Designing a minibinder for a Sphingomonas LuxR regulator

The target is a LuxR family transcriptional regulator from an unclassified Sphingomonas, possibly a single domain of it: MANVENQAVVLTQRETQVLTLVSDGYSAKEIAKRICIAPRTVERHIENIRLKVRARNRAHMVTCALTLGLMATPIRFMPLATQQDVHPLLYSTL

The starting binder is a helical protein of 86 residues: MSLKEIKKLMKSSLKQIEKEAELLSKKKGLSLETLLLAIADLFMIYNDEVVKKAKESGIEEKEIKELEDDMHDEEDKIKEYYRKKR

Predicted starting complex, target first:
């Protein structure tokens, strides 16, 4: 069954799907509607992902997942909440 | 499957989860954090199976949500048991 002792971070297919939607800025309720499961189940997935990647919160979770190689890199569309909304003028290109 | 048969599947899954959680709890060097995450993974696997079977059986979305809520209530009870035990 599940084995978390190996120290490698492994996300289930469902957790990866949920993580992708979180990185796109969807709320737990929006994710629940999109993948047709209960909102409480989505919240459970988010908390489990957060713990697996050792993140302090949902926004940090996306950064941690990228650092661990659990997501593809086109995150320049990631929600501004992870970069603090006060610095849009720091974007020089792209 | 009828809703009654799905609820039996859920109860059987809970029994299996309890058995597997107890076996994991006896492993030396396994931290409480790791044990609780393993229990969460077990619940996720069985919850997905129960929800899949319920959807294939035409069970109403409201009933499926209630089954998921019941599974998560049981998950919380088992996790609390091991928090107090260790």
């Amino acid at each position: 069954m599940a084995n978390v002792e190996n120290q490698a971070v492994v996300l289930t297919q469902r957790e990866t799907q949920v993580l992708t939607l979180v990185s796109d800025g969807y709320s737990a309720k929006e994710i629940a509607k999109r993948i047709c499961i209960a909102p409480r189940t989505v919240e459970r997935h988010i908390e489990n992902i957060r713990l697996k990647v050792r993140a302090r919160n949902r926004a940090h979770m996306v950064t941690c997942a990228l650092t661990l190689g659990l997501m593809a890199t086109p995150i320049r569309f990631m929600p501004l909440a992870t970069q603090q909304d006060v610095h849009p003028l720091l974007y020089s290109t792209l | 499957m009828s809703l009654k048969e799905i609820k039996k599947l859920m109860k059987s899954s809970l029994k299996q989860i309890e058995k597997e959680a107890e076996l994991l709890s006896k492993k030396k060097g396994l931290s409480l954090e790791t044990l609780l995450l393993a229990i969460a993974d077990l619940f996720m696997i069985y919850n997905d199976e129960v929800v899949k079977k319920a959807k294939e059986s035409g069970i109403e979305e409201k009933e499926i949500k209630e089954l998921e809520d019941d599974m998560h209530d049981e998950e919380d009870k088992i996790k609390e048991y091991y928090r107090k035990k260790r």

The target site is mostly helical. It includes basic R14, R40, R44 and K52, acidic E5 and E15, polar T41, H45 and N48, and nonpolar V4, P39 and L51. A target loop adds C36, I37 and A38.

All structures and outcomes here come from computation, with no affinity measured. Each design makes swaps in the working design, the best binder so far. Residues belong to the binder unless marked as the target's.

1. M44V and N47S shorten side chains in helix 2. The starting binder has no reliable placement on the target, so its contacts are unknown. Computed binding goes down, and the swaps are dropped. The variant cannot be placed with confidence either, leaving the decline unexplained.

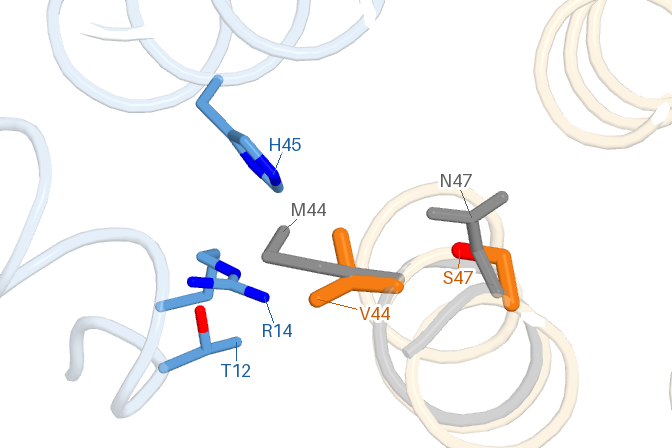
M44V and N47S near target T12, R14 and H45, with the old binder overlaid on the new pose, old side chains in gray, new in orange and target residues in blue. Dashes in these pictures mark polar contacts in a single prediction; only those that persist from model to model count as bonds in the text.

2. K65E and D69P reverse one charge and remove another in helix 3, where no partners are established. The modelled interface deteriorates, so the start stays. The pose remains uncertain, though proline may disturb the helix.

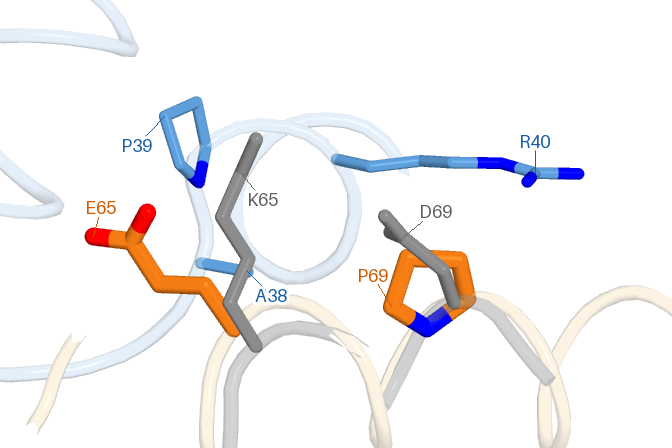
K65E and D69P with target A38, P39 and R40.

3. K65A and E68L make two charged residues nonpolar, again without known contacts. The pair is predicted to weaken binding and is set aside. No dependable pose emerges to suggest why.

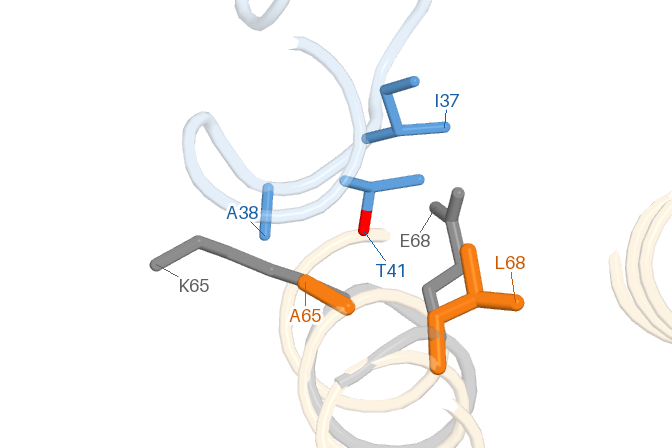
E68L and K65A near target I37, A38 and T41, with the old binder overlaid on the new pose.

4. L42S and D76A replace a leucine in helix 2 and an acid in helix 3, neither with known partners. Computed binding falls, and neither is kept. Placement is still unclear, so the cause is too.

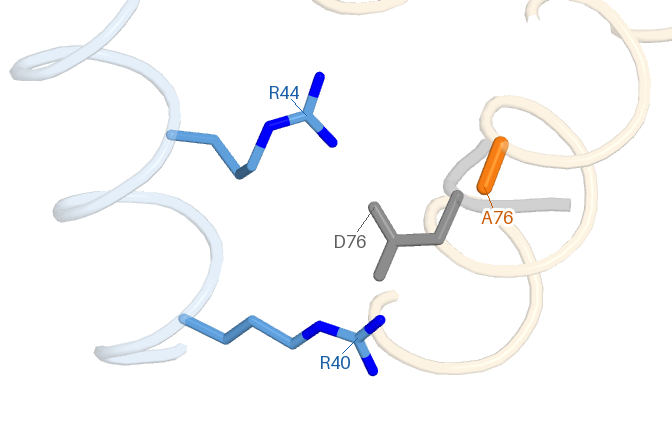
D76A with target R40 and R44.

5. L42A and Y46W shrink one side chain and enlarge another in helix 2 of the still unplaced binder. Predicted binding is about the same, and the start remains the working design. Redistributing this bulk does not settle the pose.

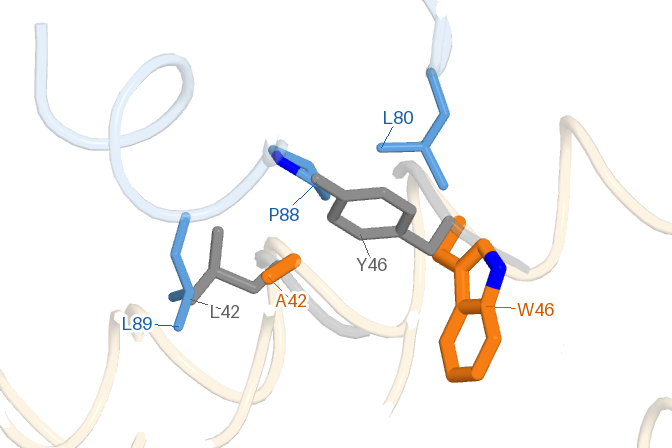
L42A and Y46W near target L80, P88 and L89, with the old binder overlaid on the new pose.

6. K65E and E68L combine earlier swaps at positions whose contacts are unresolved. The modelled interface deteriorates, and both are discarded. There are no trustworthy contacts to interpret.

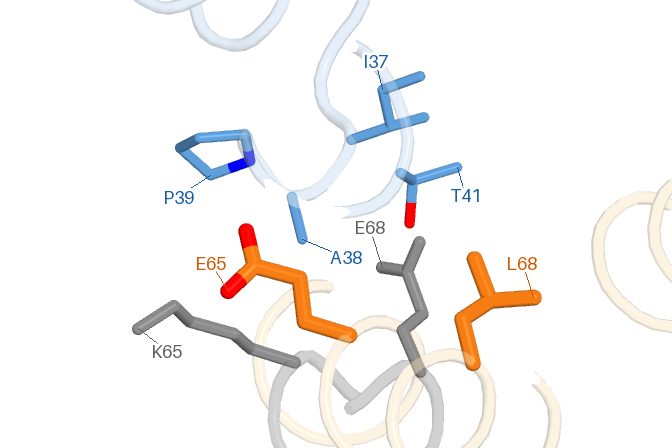
E68L and K65E with target I37, A38, P39 and T41.

7. L14F and K65F put phenylalanines into helices 1 and 3, replacing residues with no assignable partners. Computed binding goes up, making this the working design. The binder now has a defined pose: F65 rests against target I37, A38 and P39, while F14 makes no lasting target contact. The ring probably suits this nonpolar patch better than charged lysine, although F14 could contribute through the binder's fold.

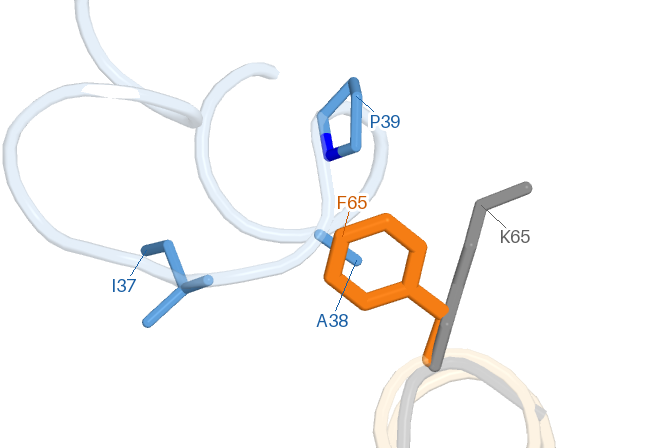
K65F with target I37, A38 and P39.

8. F65S and H72Y replace that ring and a histidine that lies against target R40, T41 and R44, hydrogen bonding to the threonine. Computed binding drops sharply, and the working design stands. The pose becomes uncertain. Serine likely covers the patch poorly, and tyrosine may not fit the histidine's niche; either could be responsible.

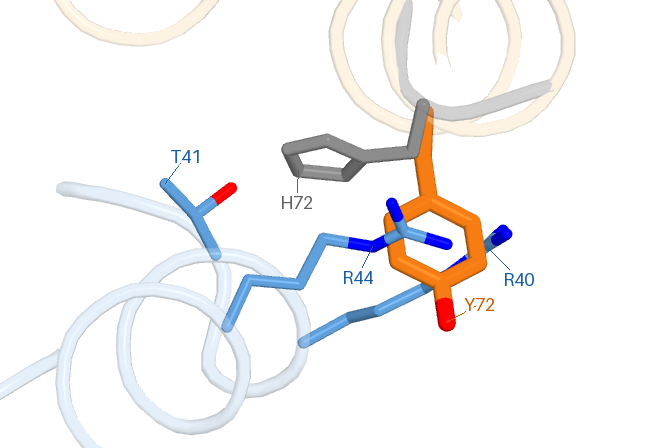
H72Y near target R40, T41 and R44, with the variant overlaid on the earlier pose.

9. A40L, D41E and E75Y come together. A40 grazes target N48, and E75 forms a salt bridge with target R44. D41 touches target T12, sits near like-charged target E15 and pairs with target K52. Predicted binding hardly changes, so none is kept. L40 meets target E47 and N48, E41 retains its salt bridge, and Y75 leans on target R44. As the pose shifts, D48 and H72 gain hydrogen bonds to target H45 and R44, respectively. However, target R14 loses its salt bridge to D48 and has positive K55 nearby, while L37 and E68 lose some packing. Gains and losses appear to cancel.

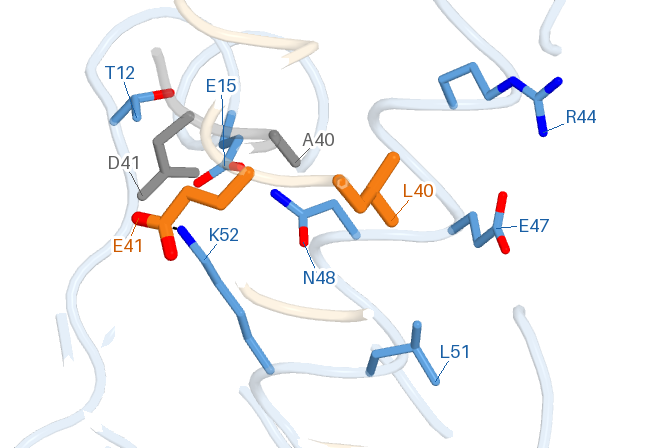
D41E and A40L with target T12, E15, E47, N48 and K52.

10. L37F and F65I exchange one hydrophobic residue for another. L37 touches target L51 and K52, and F65 covers target I37, A38 and P39. Computed binding stays roughly level, leaving the working design unchanged. F37 keeps the same partners, I65 reaches only target A38, and M44 loses contact with target R44. This suggests that position 65 can be bulky and nonpolar without being aromatic.

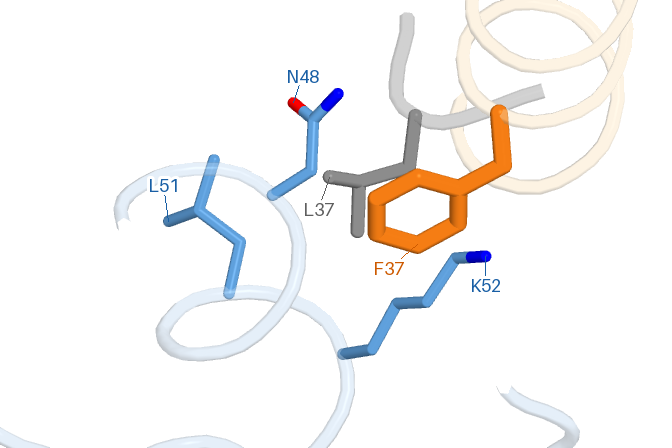
L37F with target N48, L51 and K52.

11. Y46H replaces a tyrosine with no persistent target contact, and E75D shortens the acid paired with target R44. The modelled interface improves, and both swaps carry forward. D75 keeps the salt bridge, while H46 gains no regular partner. The shorter acid might hold the arginine with less flexibility, but the contacts do not explain the gain or reveal which swap supplies it.

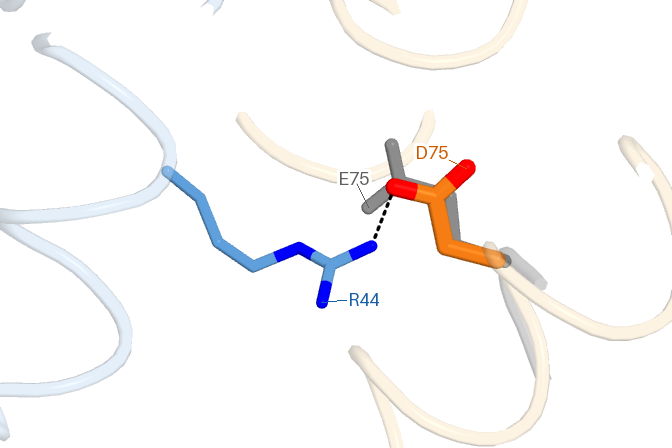
E75D with target R44.

12. T34N and L37V alter helix 2. T34 has no consistent target partner, while L37 now nestles against target N48, L51 and K52. The swaps are predicted to weaken binding and are dropped. N34 only brushes target R54, and V37 retains just target K52. Valine's shorter reach is a plausible cause, though N34 may play a part.

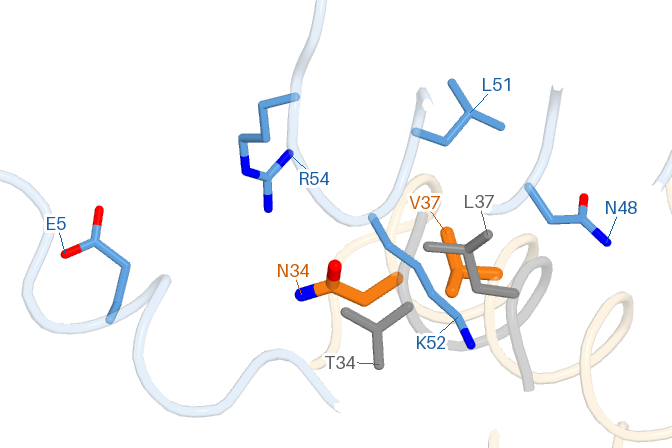
L37V and T34N with target E5, N48, L51, K52 and R54.

13. F65G removes the ring from target I37, A38 and P39, and D76E lengthens an acid that bridges target R40 and R44. The modelled interface deteriorates severely, so neither stays. The binder loses its defined placement. Glycine offers no side chain for packing and tends to destabilize helices, making it the likelier cause, but E76 is not tested alone.

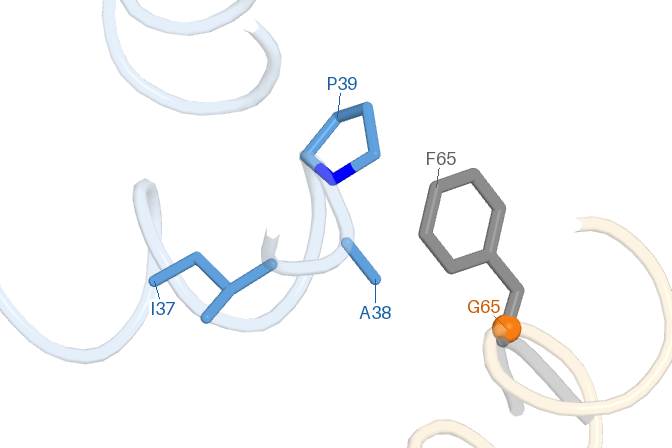
F65G with target I37, A38 and P39.

14. M1P, E33L and K55Q change the first residue and remove two charges. M1 has no stable target contact, E33 forms a salt bridge with target R54, and K55 touches target C36 and hydrogen bonds to its backbone. Computed binding rises, and all three enter the working design. P1 remains unengaged, L33 skims target L51, and Q55 preserves the hydrogen bond. Glutamine may help by keeping that bond without bringing positive charge to a basic surface, though the credit cannot be divided.

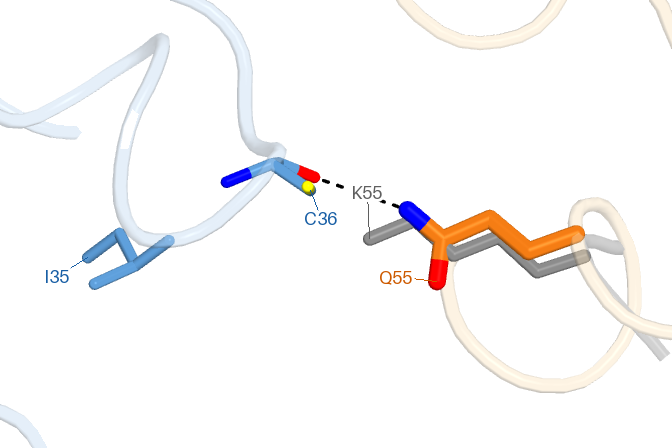
K55Q with target I35 and C36.

15. L30T changes a loop residue resting on target V4. E68K reverses an acid that lies against target I37 and A38 and hydrogen bonds to target T41 and the target A38 backbone. Computed binding goes down steeply, and both are rejected. No reliable pose remains. Lysine's side chain cannot accept hydrogen bonds as glutamate does, which probably matters, and threonine may also sacrifice nonpolar contact.

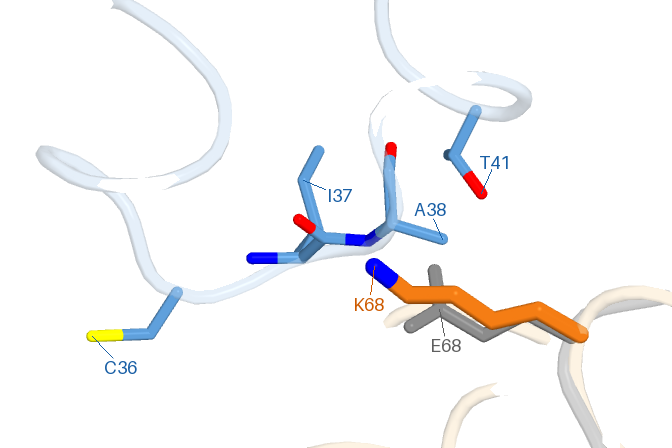
E68K near target C36, I37, A38 and T41, with the variant overlaid on the earlier pose.

16. S31Y, D48K and E68K replace a serine touching target E5, an acid paired with target R14, and the same hydrogen-bonding glutamate. Together they are predicted to weaken binding greatly, and none is adopted. The pose is again uncertain. Turning acids into lysines near the target's arginines likely creates repulsion, with the tyrosine's role unknown.

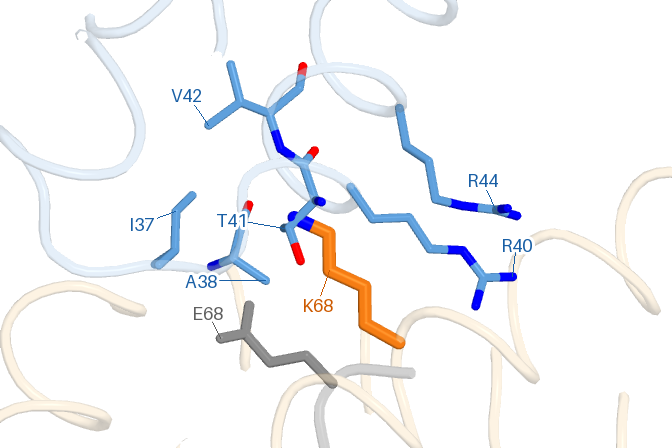
E68K near target I37, A38, R40, T41 and R44, with the variant overlaid on the earlier pose.

The best overall is design 14, carrying M1P, L14F, E33L, Y46H, K55Q, K65F and E75D. Its interface is confidently modelled, and its predicted binding is far better than the start's.

Its sequence is: PSLKEIKKLMKSSFKQIEKEAELLSKKKGLSLLTLLLAIADLFMIHNDEVVKKAQESGIEEKEIFELEDDMHDEDDKIKEYYRKKR

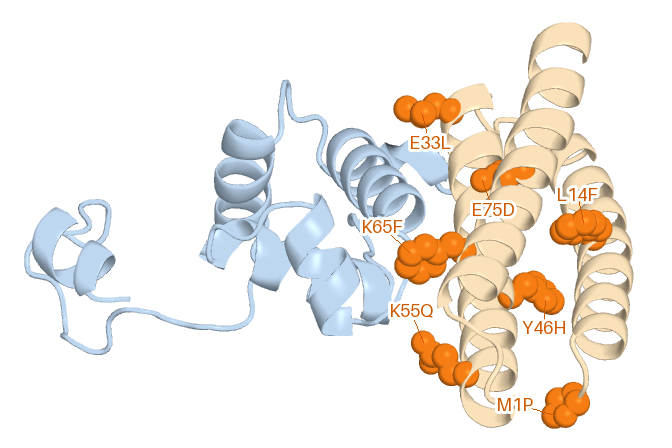
The final complex, with the target pale blue, the binder pale orange and side chains that differ from the start as orange spheres.

Against this target, the predictions favor nonpolar packing combined with an acidic face. Position 65 suits a large hydrophobic side chain over target A38 and P39, and position 37 suits leucine or phenylalanine against target L51 and K52. M44 adds packing against target T41, R44 and H45, while L30 and S31 meet target V4 and E5.

In the favored model, D69, D73, D75 and D76 gather around target R40 and R44, D48 pairs with target R14, and D41 pairs with target K52. Hydrogen bonds link Q55 and E68 to the backbone of the target loop, and E68 and H72 to target T41.

The predictions argue against serine or glycine at 65, valine at 37, tyrosine at 72, and lysine at 48 or 68. Each of those swaps comes with others, so these cautions are inferences, best supported where the pattern recurs: keep position 65 bulky and nonpolar, and keep positive charge away from position 68.